User: A tryptophan set among lysines marks this site on an ATP-dependent DNA ligase from Parachlamydiales. My starting design is an 88-residue minibinder.

Target: MILKAYQQKKTLKKTLAPVPELSLDPSCGLPIFCIQKHAASHLHYDFRVECQGVLISWAIPKGPSLNPYNKRLAIRVEDHPLAYRHFEGVIPPGNYGAGEVVLWDEGIYTLGGLKAKKDIENACLKGLEKGHLEIELHGHKLKGGFILQQWKKEKDKNWLLIKRKDQYVDLKIDVLEHNQSVRTCFPNTF

Binder: MTRILEIESEGDEDIAAVEAYVEDPSGRRDIIDVYAEVEGDEVAIVAGEMRMRVVYMAEMSLRDPLSLEEKLLRYVRENVDEIVAAGR

Folding the sequences together gives this model.
Amino acid sequence: MILKAYQQKKTLKKTLAPVPELSLDPSCGLPIFCIQKHAASHLHYDFRVECQGVLISWAIPKGPSLNPYNKRLAIRVEDHPLAYRHFEGVIPPGNYGAGEVVLWDEGIYTLGGLKAKKDIENACLKGLEKGHLEIELHGHKLKGGFILQQWKKEKDKNWLLIKRKDQYVDLKIDVLEHNQSVRTCFPNTF
Amino acid sequence: MTRILEIESEGDEDIAAVEAYVEDPSGRRDIIDVYAEVEGDEVAIVAGEMRMRVVYMAEMSLRDPLSLEEKLLRYVRENVDEIVAAGR
């Protein structure tokens, strides 16, 4: 899958210069992350990171936490097309199936202080293979260090998302209470 | 009735996961994944990685001496037919 995505990304670059990094804000050139909130009858949050032209994705039923003492289940799911990071849809409250995908957070990420997109994405692939990623998020809601760790030593889909202890820890406020879309380049309207 | 061919679990006091290889009466085999997460006095049970379903078990007593992992194992064994049906 990642090799296939890598080939697709190379082809896209040849045909889409001078397209900005997929309509990202001025932070283009660094890989993105996003979190999409699926506020339907089965609420969950999808955490996605760009790697070689696709979104590596986890479903997080309880959503992320800024409390380093919280462990959040992160279930690895199928990769998504990179353009999916922009998807938002809102069904008005009061309707059955009032389900929506909200762009709950977005930004760039890095690993180990690496600064080049290619190096960051290579480190991401190695971390996925080893079942351990120490990722730094630069989002609107999520900032600072997080750990994605396979819960057991298998190629299994069961991971944990854990906030690292740094200046962005918050033990008092549940970050999920900040429930509005952060689409800064496209106003939050439906 | 669905048979459990193999079952594995992992967990701690806050999170548990069970994975079961199952076979329905027609001989169809599936892998089911079921998770439990504790928050306060509640346990949320989620089945399926791509179709998140939450089964609220407010009446499940946390005073029961069984670990969360053991409680989830019992839940899966007792509800395997319903879990498989929900995943389809």

How should I read the outcomes?

Model: Every structure and binding outcome here is computed, and none is measured. Each trial is compared with the parent sequence, the best design so far.

User: The first trial is E8A/D12A. Binder E8 has no steady contact, while loop residue D12 forms a salt bridge with target K71.

Model: The pair is predicted to impair binding, and no reliable pose emerges. Losing the salt bridge may be responsible, but neither substitution is tested alone.

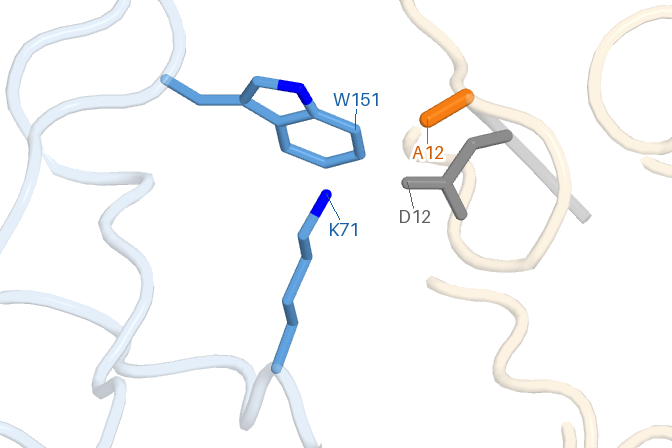
D12A beside target K71 and W151, with the old side chain gray, the new one orange and target residues blue. Only one of the repeated predictions is pictured each time, with dashes for its possible hydrogen bonds; only those that persist from model to model count as bonds in the text.

User: What about E10V? On strand 1, E10 rests against target W151 and K152 and hydrogen-bonds to N158.

Model: This is predicted to be damaging, leaving the binder's placement uncertain. Short, branched valine probably cannot match glutamate's reach.

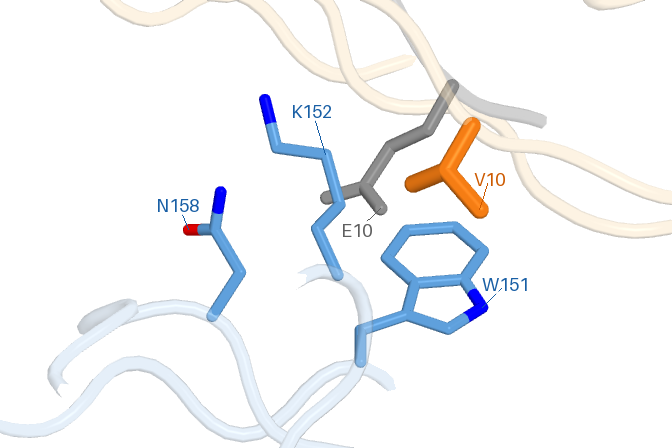
E10V with target W151, K152 and N158.

User: Y35, on strand 3, lies against target L73, I75 and N158, hydrogen-bonding to the last. How does Y35N fare?

Model: It is predicted to impair binding. The binder finds no dependable position, perhaps because asparagine is too small and polar to cover that hydrophobic patch.

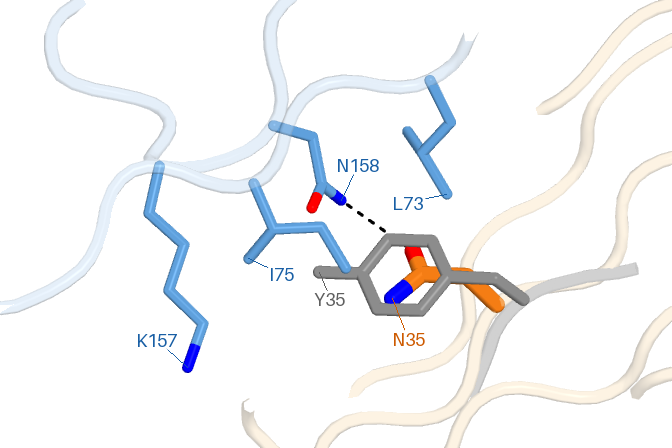
Y35N with target L73, I75, K157 and N158.

User: And E49R, at a strand 4 position without steady target contact?

Model: That is predicted to improve binding, and it enters the parent sequence. The pose shifts: R49 meets target V77, hydrogen-bonds to Y96 and forms a salt bridge with E78, while binder M50 reaches target H42. A positive charge plausibly suits E78 better than a negative one.

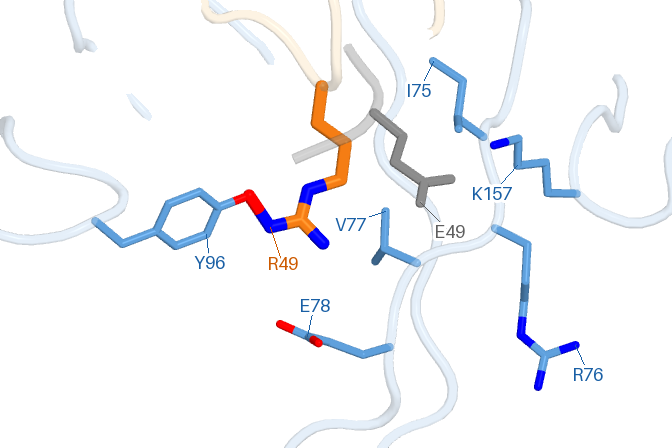
E49R with target I75, R76, V77, E78, Y96 and K157.

User: D33, on strand 3, forms a salt bridge with target K157. What does D33L do?

Model: It is predicted to be severely damaging, with no trustworthy pose. Leucine cannot pair with lysine's charge, which likely explains the loss.

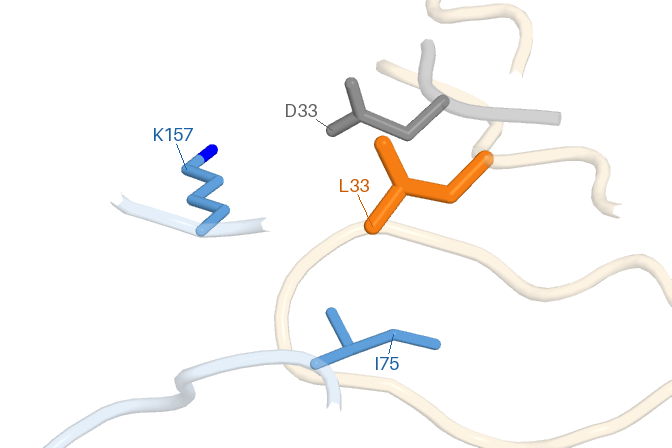
D33L with target I75 and K157.

User: E19W replaces a strand 2 glutamate that pairs with target K155 and K157.

Model: The substitution is predicted to impair binding greatly. Docking becomes uncertain, presumably because a bulky neutral ring cannot replace those salt bridges.

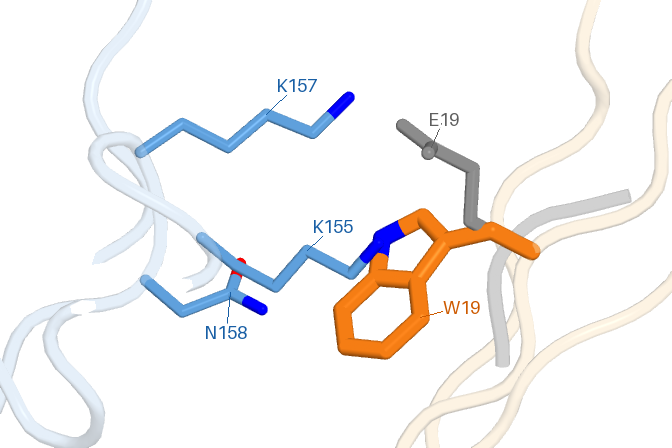
E19W laid onto the parent's pose, with target K155, K157 and N158.

User: What of A47V, on strand 4? The alanine has no steady contact.

Model: It is predicted to be advantageous and is carried forward. Valine makes no steady contact either, and binder E10 now sits near the like-charged target E154, so the contacts do not explain the gain.

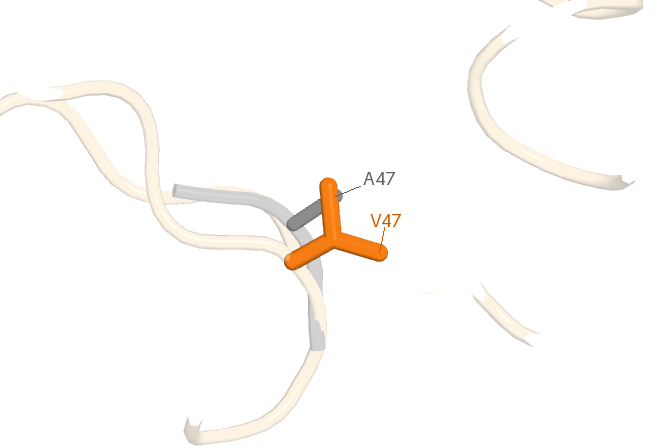
A47V, with no target residue close enough to draw.

User: I15, on strand 2, nestles against target K71, L73 and W151. What happens with I15D?

Model: Aspartate is predicted to be highly damaging, and no clear pose remains. Burying a charge against leucine and tryptophan is probably costly, even with a lysine nearby.

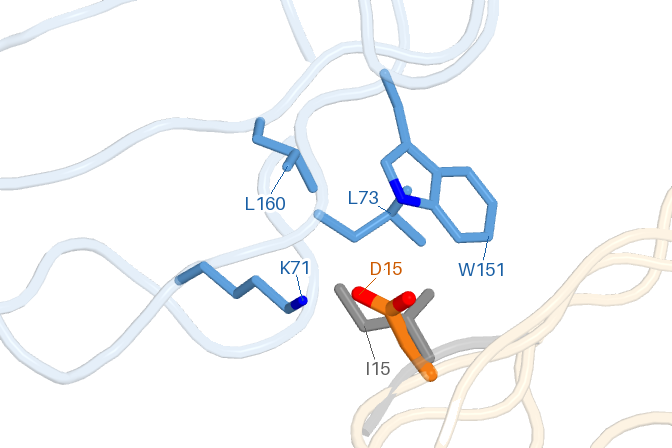
I15D laid onto the parent's pose, with target K71, L73, W151 and L160.

User: And Y35M? The tyrosine still covers target L73 and I75 and hydrogen-bonds to N158.

Model: Methionine is predicted to impair binding sharply, leaving the complex poorly defined. Hydrophobicity without the ring and hydroxyl seems insufficient.

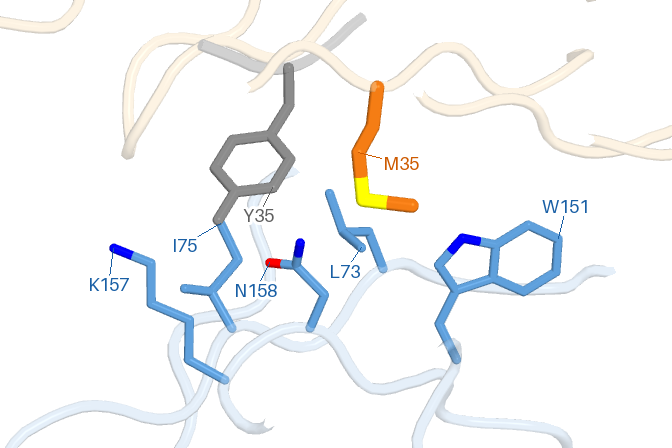
Y35M with target L73, I75, W151, K157 and N158.

User: How about Y35V, starting from those same contacts?

Model: This too is predicted to be very damaging, with no reliable placement. Together, the three replacements suggest that the patch favors tyrosine's broad ring, perhaps also its polar tip.

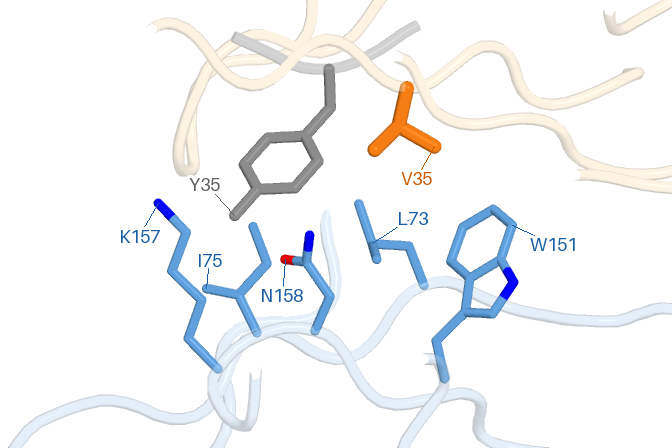
Y35V with target L73, I75, W151, K157 and N158.

User: D33E lengthens the acid paired with target K157. What follows?

Model: It is predicted to improve binding greatly and joins the parent sequence. In a shifted pose, E33 keeps the salt bridge and also lies against K157. Binder A17, E19 and V47 pick up target W151, K157 and P61, respectively. Binder E10 leaves target E154 but loses its hydrogen bond to N158, and binder D14 loses a salt bridge to target K71. Considering D33L, charge seems to matter here, with extra reach allowing a better fit.

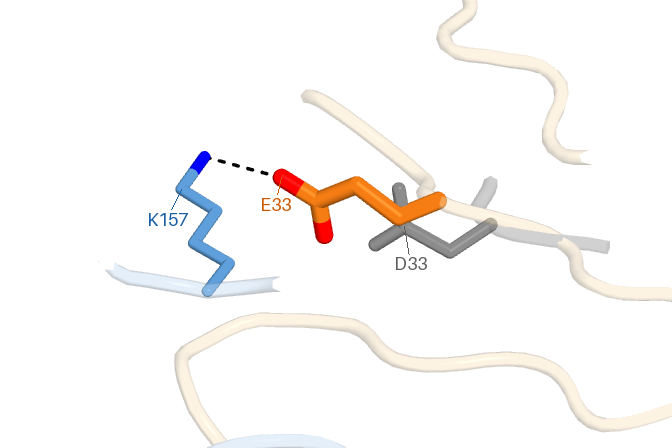
D33E with target K157.

User: In Y21L/E39L, Y21 on strand 2 has no steady contact, and loop residue E39 only grazes target K62.

Model: Together they are predicted to be severely damaging, and the pose becomes unreliable. Such sparse contacts do not explain this, and neither substitution can be singled out.

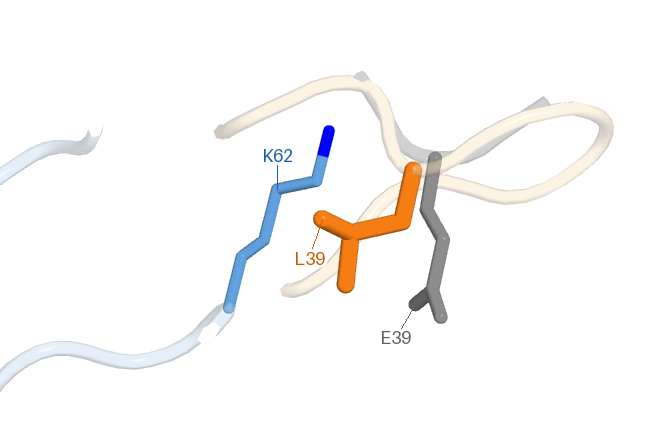
E39L laid onto the parent's pose, with target K62.

User: What about E82R, on the helix, where the glutamate has no steady target contact?

Model: The reversal is predicted to impair binding strongly, with no convincing pose. Contacts offer no explanation, though it might disturb the binder's own fold.

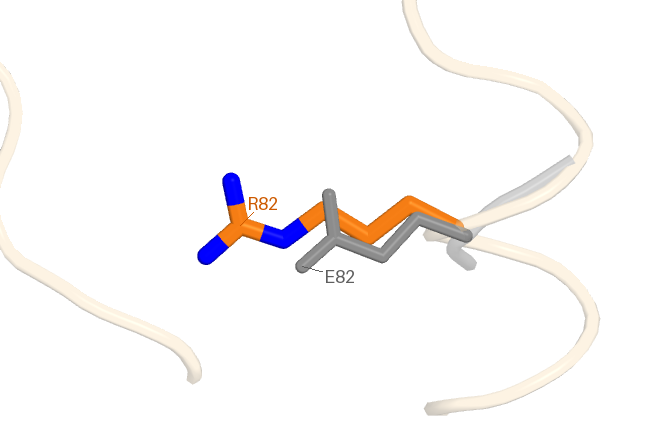
E82R laid onto the parent's pose, with no target residue close enough to draw.

User: And E10D/V38A? E10 touches target W151 and K152, while the backbone of V38, on strand 3, hydrogen-bonds to target K62.

Model: The pair is predicted to be highly damaging. The pose shifts: D10 forms a salt bridge with K152 but leaves W151, and A38 loses K62. Binder D12, D14 and E39 gain bonds to target W151, K71 and K62, respectively. However, binder E19 loses its salt bridge and E33 its packing with target K157, and binder V47 leaves target P61. These losses may outweigh the gains, though the substitutions cannot be separated.

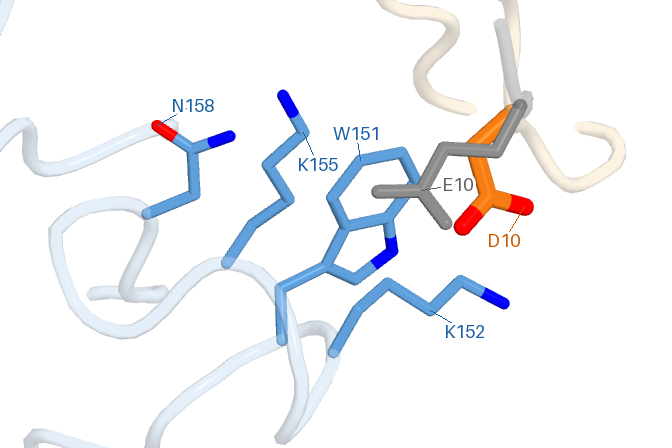
E10D with target W151, K152, K155 and N158.

User: In V43T/M52K, V43 on strand 4 has no steady contact. Loop residue M52 lies along target R76, V77 and E78, sharing a backbone hydrogen bond with E78.

Model: This combination is predicted to be advantageous, and both substitutions are kept. T43 makes no steady contact, K52 retains only the E78 packing and backbone bond, and binder I45 reaches target P61. Lysine may suit the acidic neighbor, but its contribution is not isolated.

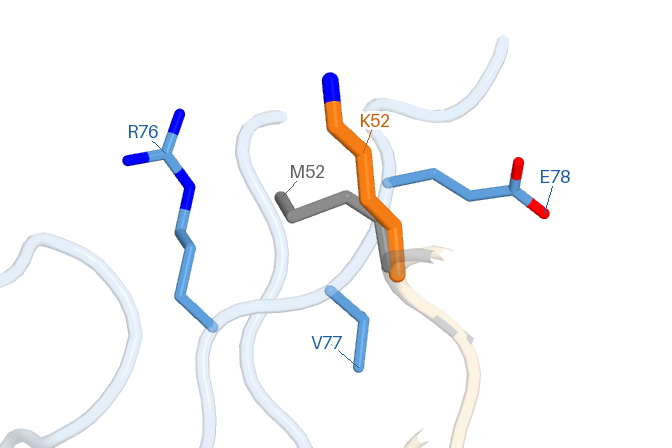
M52K with target R76, V77 and E78.

User: What does E10F/A16L do? E10 contacts target W151 and K152, and A16, on strand 2, just brushes W151.

Model: It is predicted to be tolerated, with binding about unchanged, so the parent sequence stays. F10 rests on target W151 and N158, L16 still skims W151, and binder D14 stops packing against target K71. The ring may compensate for glutamate's lost contacts.

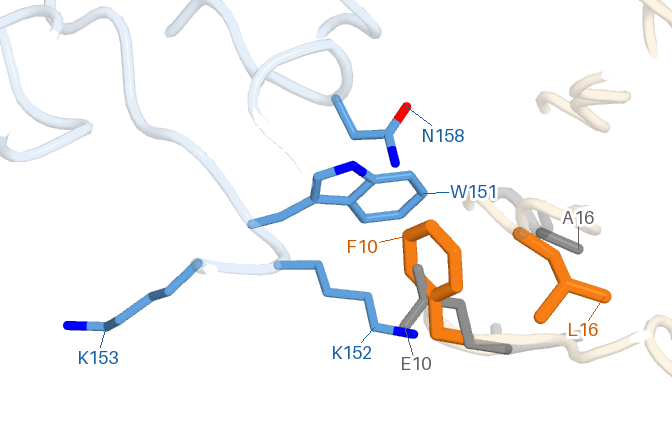
E10F/A16L with target W151, K152, K153 and N158.

User: And A17L/R49H? A17, on strand 2, lightly touches target W151. R49 now lies against target I75 and K157 and hydrogen-bonds to the backbone of R76.

Model: These are predicted to impair binding severely, leaving no dependable pose. Histidine may lack arginine's reach, or leucine may crowd the tryptophan; the trial cannot distinguish them.

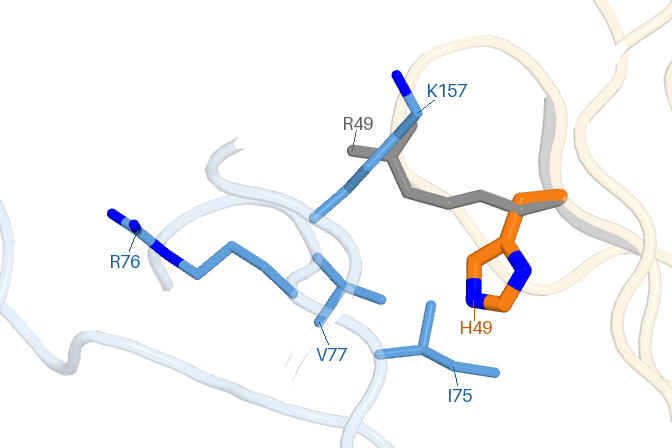
R49H laid onto the parent's pose, with target I75, R76, V77 and K157.

User: Which design comes out best overall?

Model: The one carrying D33E/V43T/A47V/E49R/M52K, a set predicted to improve binding greatly over the start, with a confidently modelled interface.

Final design: MTRILEIESEGDEDIAAVEAYVEDPSGRRDIIEVYAEVEGDETAIVVGRMRKRVVYMAEMSLRDPLSLEEKLLRYVRENVDEIVAAGR

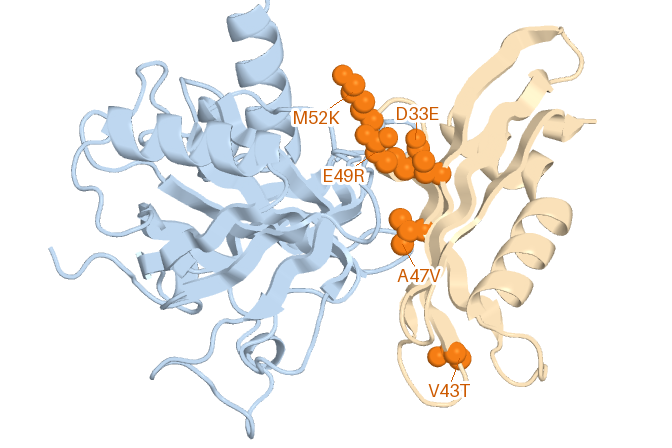
The final complex, with the target pale blue, the binder pale orange and side chains that differ from the start as orange spheres.

User: So what does this target want from a binder?

Model: The predictions favor a hydrophobic center bordered by complementary charges. Binder I15 and Y35 cover target L73, I75 and W151, while binder I45 and V47 meet target P61. Acids at binder positions 12 and 14 pair with target K71, and those at 19 and 33 with target K157, glutamate being preferred at 33.

Binder position 10 appears to need enough reach to touch target W151, and position 49 favors arginine. Binder K52 and R53 engage target E78, while binder E37, V38, V54 and M57 add hydrogen bonds involving backbone atoms.

The predictions argue against putting an acid at binder position 15, shrinking Y35, or swapping the lysine-facing acids at 19 and 33 for hydrophobic residues. Even positions without steady target contact, such as binder E82, cannot be assumed free to change.